A binder for this site on the GTA-gp10 family protein from the Rhizobium/Agrobacterium group faced a mixed surface. Helices and their adjoining loops placed nonpolar side chains among charged ones and exposed backbone groups. Covering nonpolar surface is generally favorable, but covering a polar group takes away its water, a cost that needs repaying with a suitable partner.

Target sequence: MANPHRGHVPLQAGDREYRISYGINSLCELEEAFGKSIQKIIDEDISDGKDIRMSSVRKIVWAGLIDQDSDMTLKDAGDIADLAGIPACMAAIGKAFALAFPEAKGGRNPRKPRE

The starting binder was a nanobody of 120 residues: QVQLQESGGGLVQPGGSLRLSCAASGSIDIVILMGWYRQTPGNQRELVATIIGGGNPRYADSLKGRFTISRENAENTVYLQMNSLKPEDTAIYYCKYLVITDGGLFVDYWGQGTQVTVSS

Backbone model:
Amino acid sequence: MANPHRGHVPLQAGDREYRISYGINSLCELEEAFGKSIQKIIDEDISDGKDIRMSSVRKIVWAGLIDQDSDMTLKDAGDIADLAGIPACMAAIGKAFALAFPEAKGGRNPRKPRE
Amino acid sequence: QVQLQESGGGLVQPGGSLRLSCAASGSIDIVILMGWYRQTPGNQRELVATIIGGGNPRYADSLKGRFTISRENAENTVYLQMNSLKPEDTAIYYCKYLVITDGGLFVDYWGQGTQVTVSS
């Protein structure tokens, strides 16, 4: 099993396991693909979330894949997403974003219950 | 369920300052983005500022230099410092949190809003 402290999340697609993560370089590529900043992508394309566009899912998966393998294409990401299924892709994206933005957890306070 | 409550609104003279805060209650897993939006009657909510973990704040262009968003990670609290307030800043201010649930789903939570009125 991958060590989640290293910023990687597994994405099972068929009989292969891919790894996704979001470093600065892959986030820059994601911004280029969307034509807007990561904050705007999160707010406008992910946060409006009832009907996320399939082209958006493919771009986000692609950016996560190229962080591990710079030769991945958008077509590869689409094929991988087909095999993995959209729910698994979104779960992996969510987990990988949580690792990429560690202060996004709100700096867990040991005196506050999590549940 | 996560519930958000804004505070710090009120009546202020032009040129004055206010600090809004937004506190979350309930069980919160992972907050990806926190933000402030505002709404005047008859208009849609508009962006004021957002902040993500590890990222720079983002502001609406019209607010250049007057407003500062900040976050308190230990408390899951977001603040909006509003300086040099103008009558055009009069609005209901809402906070928004984008959360990732245990299952990896992205969910938006909105506060109930706090009124800011800038009037001489």

Residues are numbered sequentially along each chain, not by an antibody scheme, and CDR1, CDR2 and CDR3 are the nanobody's variable loops. All structures and outcomes here were computed, and none was measured in a laboratory. Each variant was made from the best design so far and compared with it.

## Variant 1: L33Y

On this prediction, L33Y would make binding weaker. The binder's L33, in CDR1, had rested against the target's I42 and D43. With tyrosine there, the complex could not be modelled with confidence, so there were no new contacts to interpret. A plausible inference is that the space suited a compact nonpolar side chain and could not take a long, rigid ring.

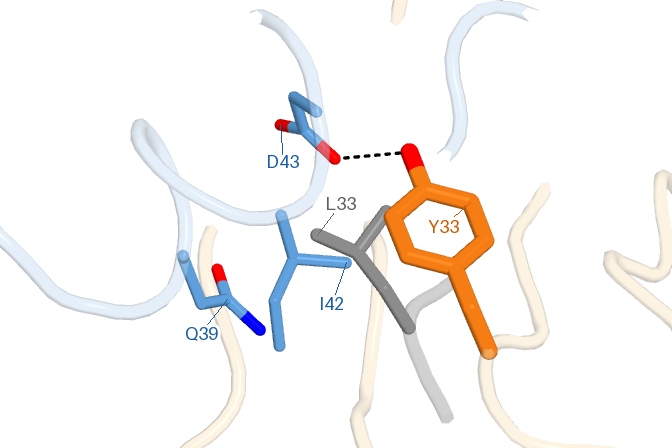
L33Y near target Q39, I42 and D43, with the old side chain in gray, the new one in orange and target residues in blue. Only one of the repeated predictions is pictured each time, with dashes for its possible hydrogen bonds; only those that persist from model to model count as bonds in the text.

## Variant 2: I30M/L33K/F106W

The I30M/L33K/F106W variant showed poorer predicted binding. In CDR1, I30 had touched the target's A98, and L33 its I42 and D43. In CDR3, F106 had covered a nonpolar patch formed by target I46, M90, I93, G94 and F97. Again, no reliable arrangement of the complex emerged. Lysine may have put a charge against I42, or tryptophan may have crowded the patch, but the three mutations could not be judged separately.

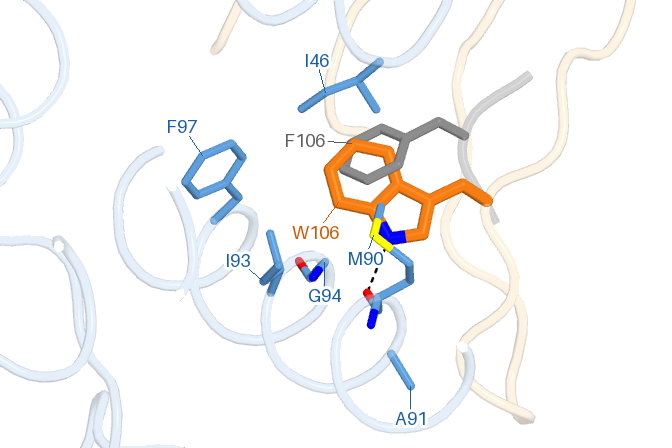
F106W near target I46, M90, A91, I93, G94 and F97.

## Variant 3: N56H

The binder bearing N56H was predicted to perform like the best design so far. Position 56, in CDR2, hydrogen-bonded to the target's Q39 through its backbone both before and after. A backbone bond can survive a change of side chain, which probably explains the tolerance.

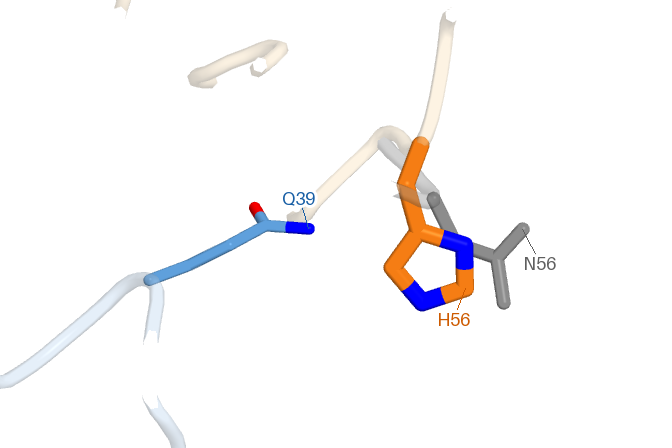
N56H beside target Q39.

## Variant 4: G104H

With G104H, modelled binding suffered. The binder's G104, in CDR3, had only grazed target M90, A91 and G94, and histidine found no lasting partner. So small a change in contacts explains little. Glycine may have allowed a loop shape or a close approach that histidine hindered.

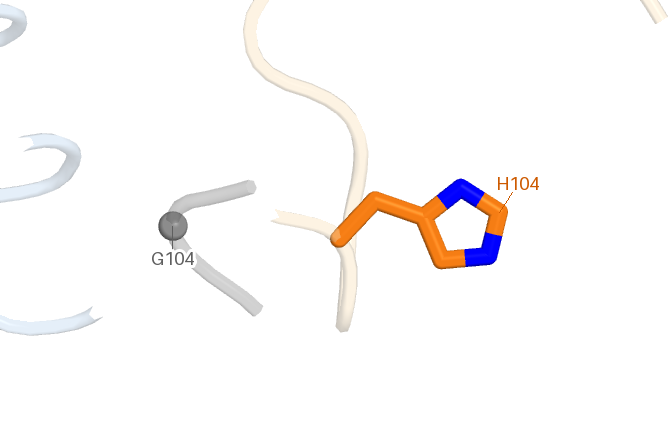
G104H with the old binder laid onto the new pose and no target residue close enough to draw.

## Variant 5: I100M

Predicted affinity declined with I100M. In CDR3, I100 had lain against target G94 and A98. Methionine kept G94 but exchanged A98 for A91, and the binder's F106 lost touch with target I93. Glycine and alanine leave a low stretch on a helix surface, and branched isoleucine apparently fitted it better than the longer, more flexible methionine. Being nonpolar was not enough.

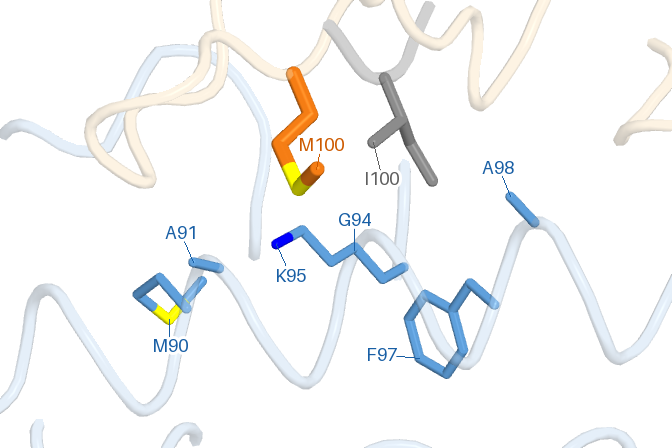
I100M near target M90, A91, G94, K95, F97 and A98.

## Variant 6: I30H

On this prediction, I30H would make binding far stronger. In CDR1, isoleucine had contacted only target A98. Histidine kept that contact, reached P102 and E103, and hydrogen-bonded to the backbone of F101. Elsewhere, the binder's M34 and framework R71 came against target A104, with R71 also bonding to its backbone.

Here the target's helix gave way to a loop, where backbone groups are often free to take partners. Histidine offers both a flat ring for packing and nitrogens for hydrogen bonding, and that combination probably helped settle the loop against the nanobody. I30H was carried forward.

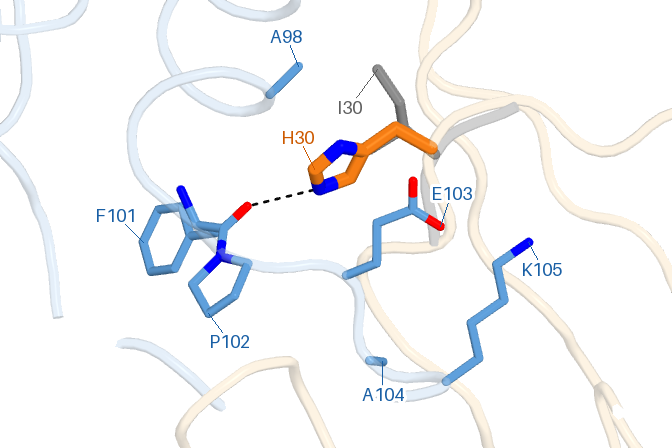
I30H near target A98, F101, P102, E103, A104 and K105.

## Variant 7: D108A

The D108A variant showed better predicted binding. In CDR3, D108 had hydrogen-bonded to target S47 but also lay close to the negatively charged D48. Alanine merely brushed D48. The binder's I32 and L98 gained contact with target I42, and F106 with D48.

Several polar links disappeared along with that of D108: the hydrogen bonds from binder N56 to target Q39 and from K96 to S47, and the salt bridge from R58 to D43. Relief of charge repulsion, together with the added packing, seems to have outweighed them. D108A joined I30H in the best design so far.

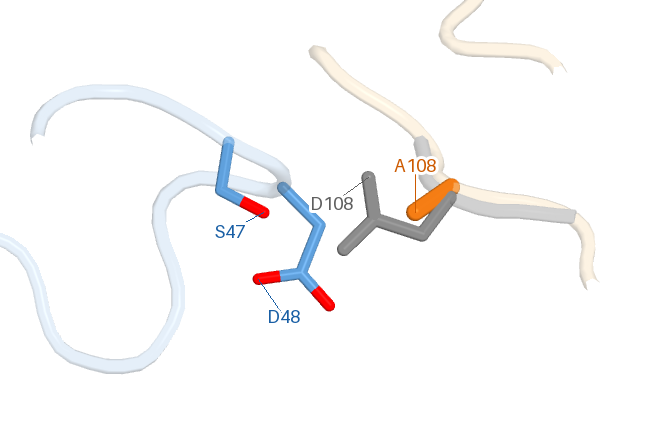
D108A beside target S47 and D48.

## Variant 8: I28L

The binder bearing I28L was expected to bind about as well as the best design so far. Either side chain at this CDR1 position only skimmed target K105. The binder's N56 regained its backbone bond to target Q39, while N76 lost contact with K105. Exchanging similar residues at the rim evidently mattered little, and the mutation was not kept at this stage.

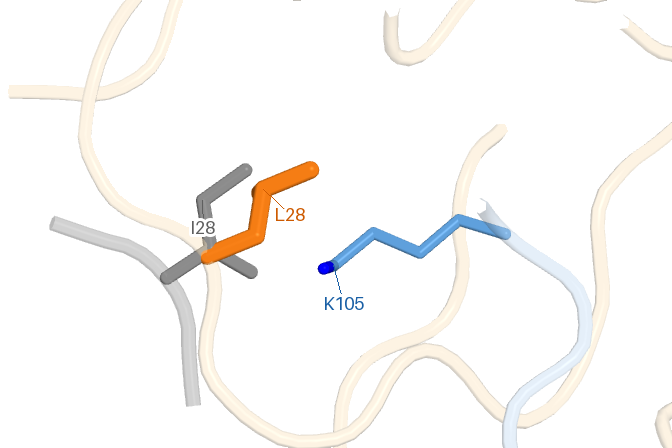
I28L beside target K105.

## Variant 9: D29S

Modelled binding was unaffected by D29S. In CDR1, aspartate and serine alike had only faint contact with target E103 and K105, and the binder's N76 again left K105. Unlike D108, this aspartate was probably too peripheral for its charge to matter.

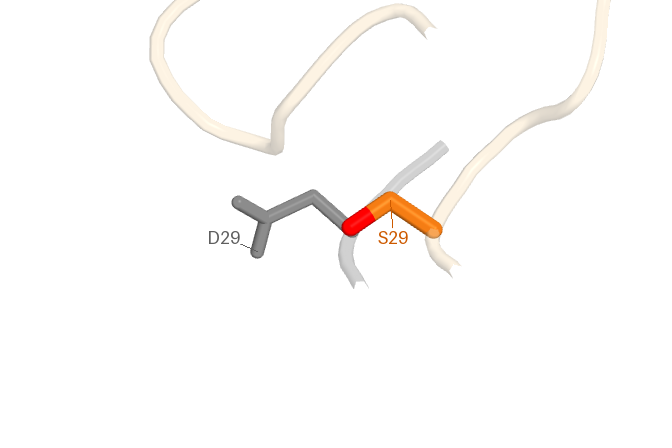
D29S, with no target residue close enough to draw.

## Variant 10: I28L/I32L/I52L

Predicted affinity improved with I28L/I32L/I52L. Position 28 lost its marginal contact with target K105. Also in CDR1, L32 kept the target's I42 and F101 but let go of F97. In CDR2, L52 met Q39 and F101 just as isoleucine had.

The neighbors shifted too. Binder H30 gained a hydrogen bond to the backbone of target A98, and L33 reached Q39. V31 replaced H30 against target E103, giving up its backbone bond to A104 and its contact with K105.

Leucine branches one carbon farther from the backbone than isoleucine, so these swaps may have refined the fit without changing its nonpolar character. Since I28L alone had been neutral, positions 32 and 52 were the likelier contributors, but neither was isolated. All three mutations were carried forward.

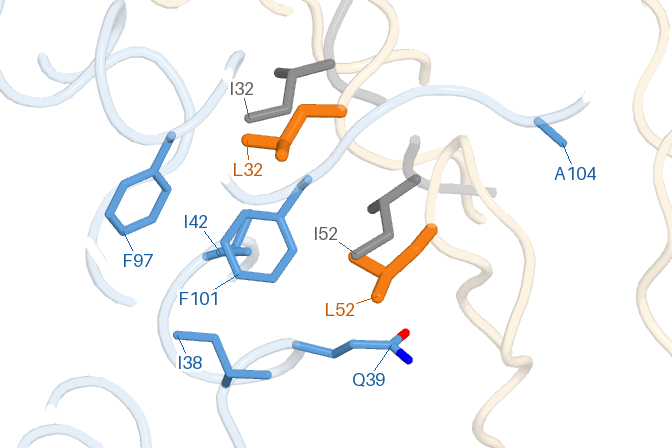
I32L and I52L near target I38, Q39, I42, F97, F101 and A104.

## Variant 11: D29A

On this prediction, D29A would leave binding much as it was. Alanine, like aspartate, scarcely reached target E103, and a new contact between binder R58 and target S37 brought no clear benefit. This CDR1 position appeared not to need a polar side chain.

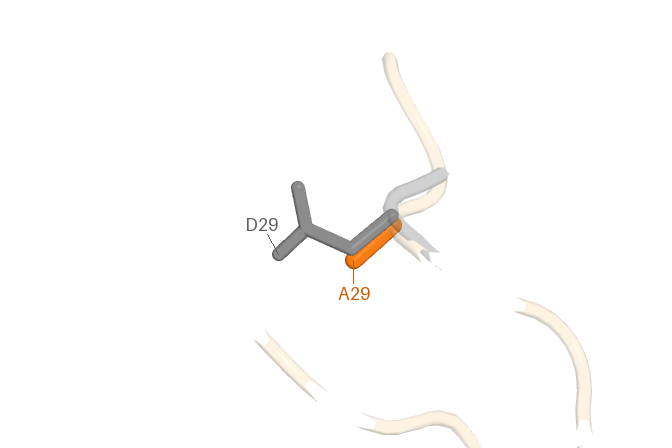
D29A, with no target residue near enough to be shown.

## Variant 12: F106E

The F106E variant showed poorer predicted binding. The CDR3 phenylalanine had spanned target I46, D48, M90, I93 and G94, whereas glutamate retained only I46. The binder's K96 gained a hydrogen bond to the backbone of target D43, and L33 lost Q39. The likely cost was twofold: a nonpolar patch lost its cover, and a negative charge arrived near the acidic D48.

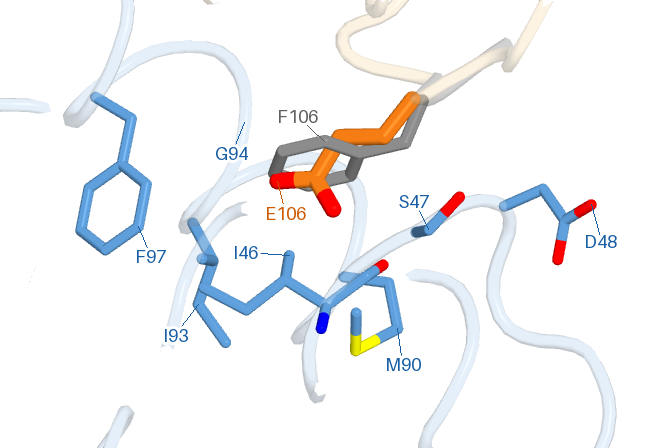
F106E near target I46, S47, D48, M90, I93, G94 and F97.

## Variant 13: D102Q

The binder bearing D102Q was computed to match the best design so far. In CDR3, D102 had only glancing contact with target K95, as did glutamine. Although aspartate and lysine carry opposite charges, removing the acid cost nothing evident, suggesting that any attraction was weak and screened by water.

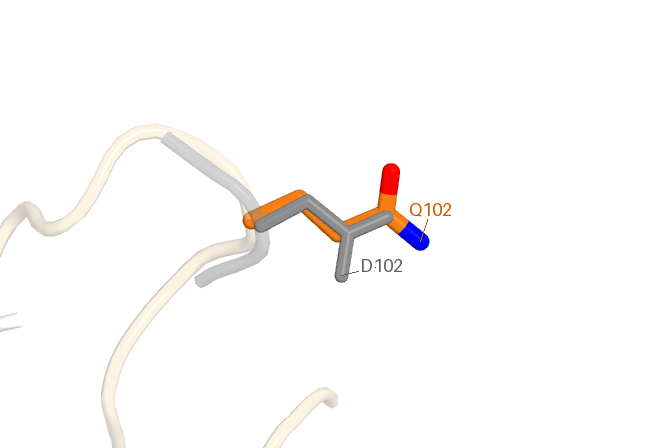
D102Q, with no target residue close enough to draw.

## Variant 14: D102N

With D102N, modelled binding was unaffected. Asparagine removed the charge while keeping nearly the shape of aspartate, and it remained at the fringe of target K95. Together with the glutamine result, this suggested that neither the charge nor the exact length of this side chain was important.

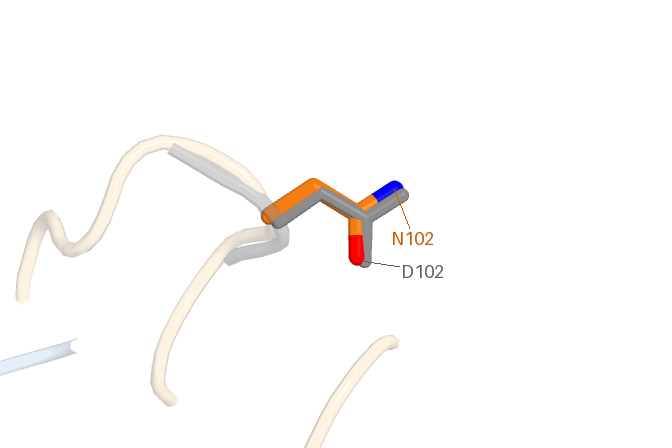
D102N, with no target residue near enough to be shown.

## Variant 15: G55Y

Predicted affinity held roughly level with G55Y. The CDR2 glycine had no consistent partner, whereas tyrosine lay against target I38, Q39 and F101. Binder H30 regained target E103, V31 regained its backbone bond to A104, and M34 touched A104. In exchange, H30 lost its bond to A98, V31 its packing against E103, and L33 its contact with Q39. The gains and losses may have cancelled, a reminder that new contacts need not yield a better design. G55Y was not kept.

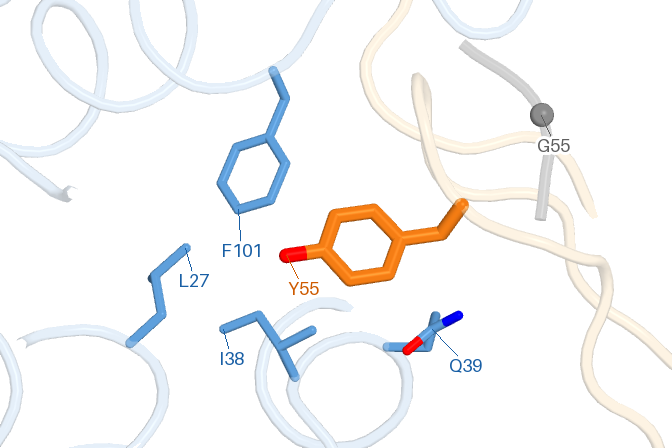
G55Y near target L27, I38, Q39 and F101, with the old binder laid onto the new pose.

## Variant 16: R58Y

On this prediction, R58Y would make no real difference to binding. In CDR2, R58 had hydrogen-bonded to target S37 and leaned on Q39. Tyrosine lay along Q39 and K40 instead, while binder L33 lost contact with target D43. The arginine's salt bridge to D43 had already gone with D108A, which may be why its charge was dispensable.

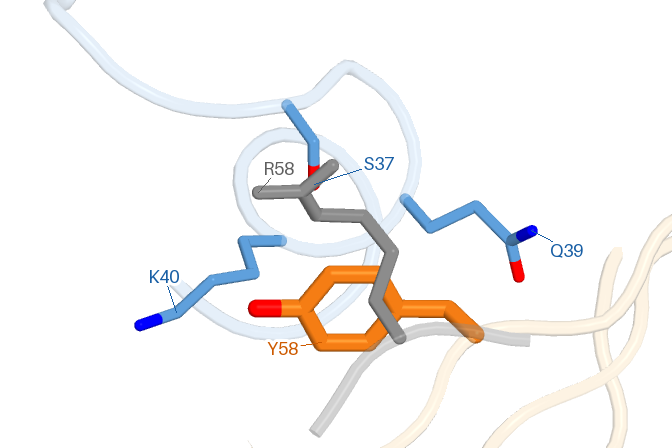
R58Y beside target S37, Q39 and K40.

## Variant 17: D29K

The D29K variant showed essentially unchanged predicted binding. Reversing the charge near target E103 could in principle have produced a salt bridge, but lysine stayed as marginal as aspartate had been. Binder H30 lost its bond to the backbone of target A98 without an apparent penalty.

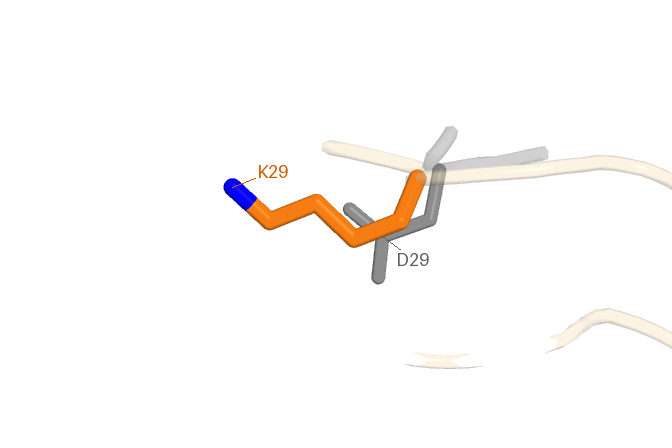
D29K, with no target residue close enough to draw.

## Variant 18: H30F/G103P/A108P

The binder bearing H30F/G103P/A108P was predicted to fall far below the best design so far. Phenylalanine at position 30 still touched target A98, but lost P102 and the hydrogen bonds to the A98 and F101 backbones. Binder V31 lost its backbone bond and packing with target E103, and framework Y37 no longer rested against D43, though F106 gained F97.

In CDR3, P103 grazed target A91 and K95 as glycine had, and P108 brushed S47 instead of D48. Phenylalanine's ring cannot make histidine's hydrogen bonds, which fits the earlier gain from I30H. However, the prolines could also have strained CDR3, so the loss could not be assigned to H30F alone.

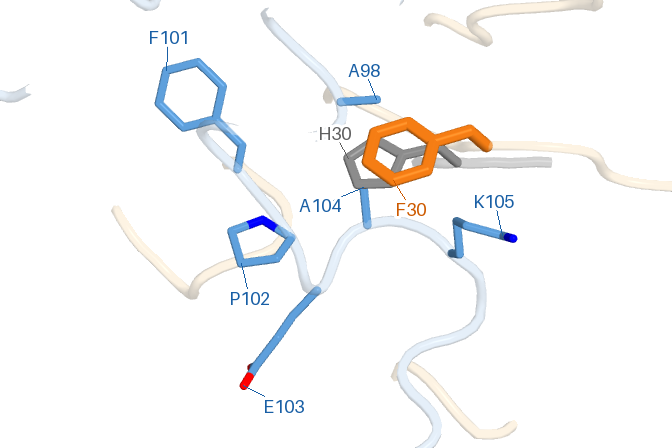
H30F near target A98, F101, P102, E103, A104 and K105.

## Variant 19: D29S

Modelled binding was again unaffected by D29S, now tested alongside I28L/I32L/I52L. Serine remained at the edge of target E103, and binder H30 lost its bond to the A98 backbone. As with D29K, that particular bond seemed expendable. Acidic, basic, small polar and small nonpolar residues had all fared alike at position 29.

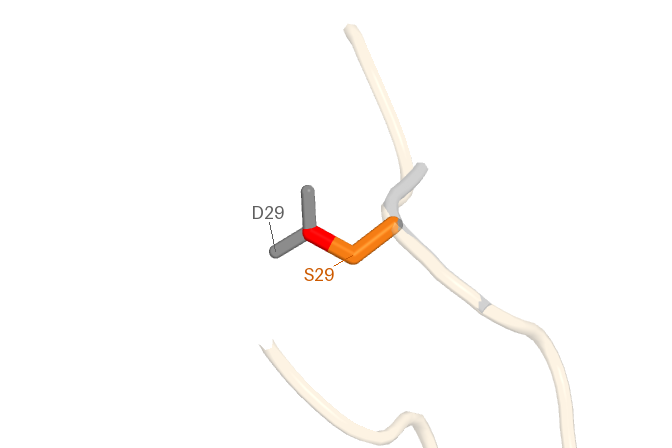
D29S, with no target residue near enough to be shown.

## The final design

The best design overall was variant 10, which carried I28L/I30H/I32L/I52L/D108A. Its interface was modelled with confidence, and it was predicted to bind far better than the starting nanobody.

Final sequence: QVQLQESGGGLVQPGGSLRLSCAASGSLDHVLLMGWYRQTPGNQRELVATILGGGNPRYADSLKGRFTISRENAENTVYLQMNSLKPEDTAIYYCKYLVITDGGLFVAYWGQGTQVTVSS

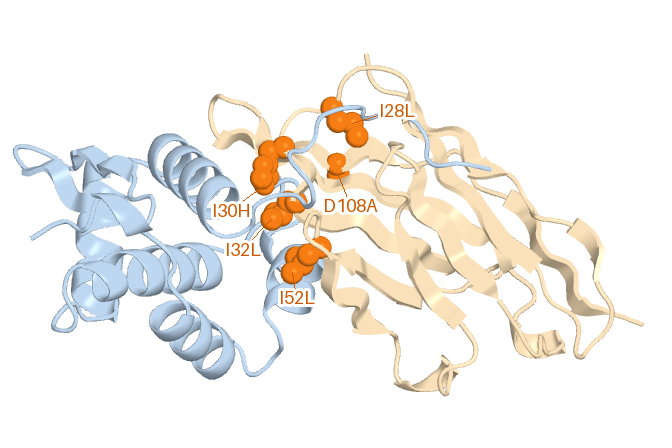
The whole final complex, with the target in pale blue, the binder in pale orange and the side chains that differ from the start as orange spheres.

## What this target wants

The predictions favored well-fitted nonpolar side chains over the target's helices. Binder F106 covered the patch around target I46, M90, I93 and G94, and branched I100 lay over G94, F97 and A98. Leucines at 32, 33 and 52 together covered Q39, I42 and F101.

Toward the target's loop, the predictions favored histidine at binder position 30, able both to pack and to hydrogen-bond to the F101 backbone. Backbone bonds from binder V31, G53 and G54, and a salt bridge from R71 to target E103, also held this loop in the final model. Target D43 was paired with binder Y37 and K96. These supporting residues were never mutated, so their individual worth remained untested. Near target D48, small, uncharged alanine was preferred to aspartate at position 108.

The predictions argued against an acid at 106 or 108, tyrosine at 33, methionine at 100 and histidine in place of G104. They also disfavored combining the loss of H30 with prolines in CDR3. Positions 28, 29, 55, 56, 58 and 102 tolerated the substitutions tried, but none of those changes offered a predicted gain on its own.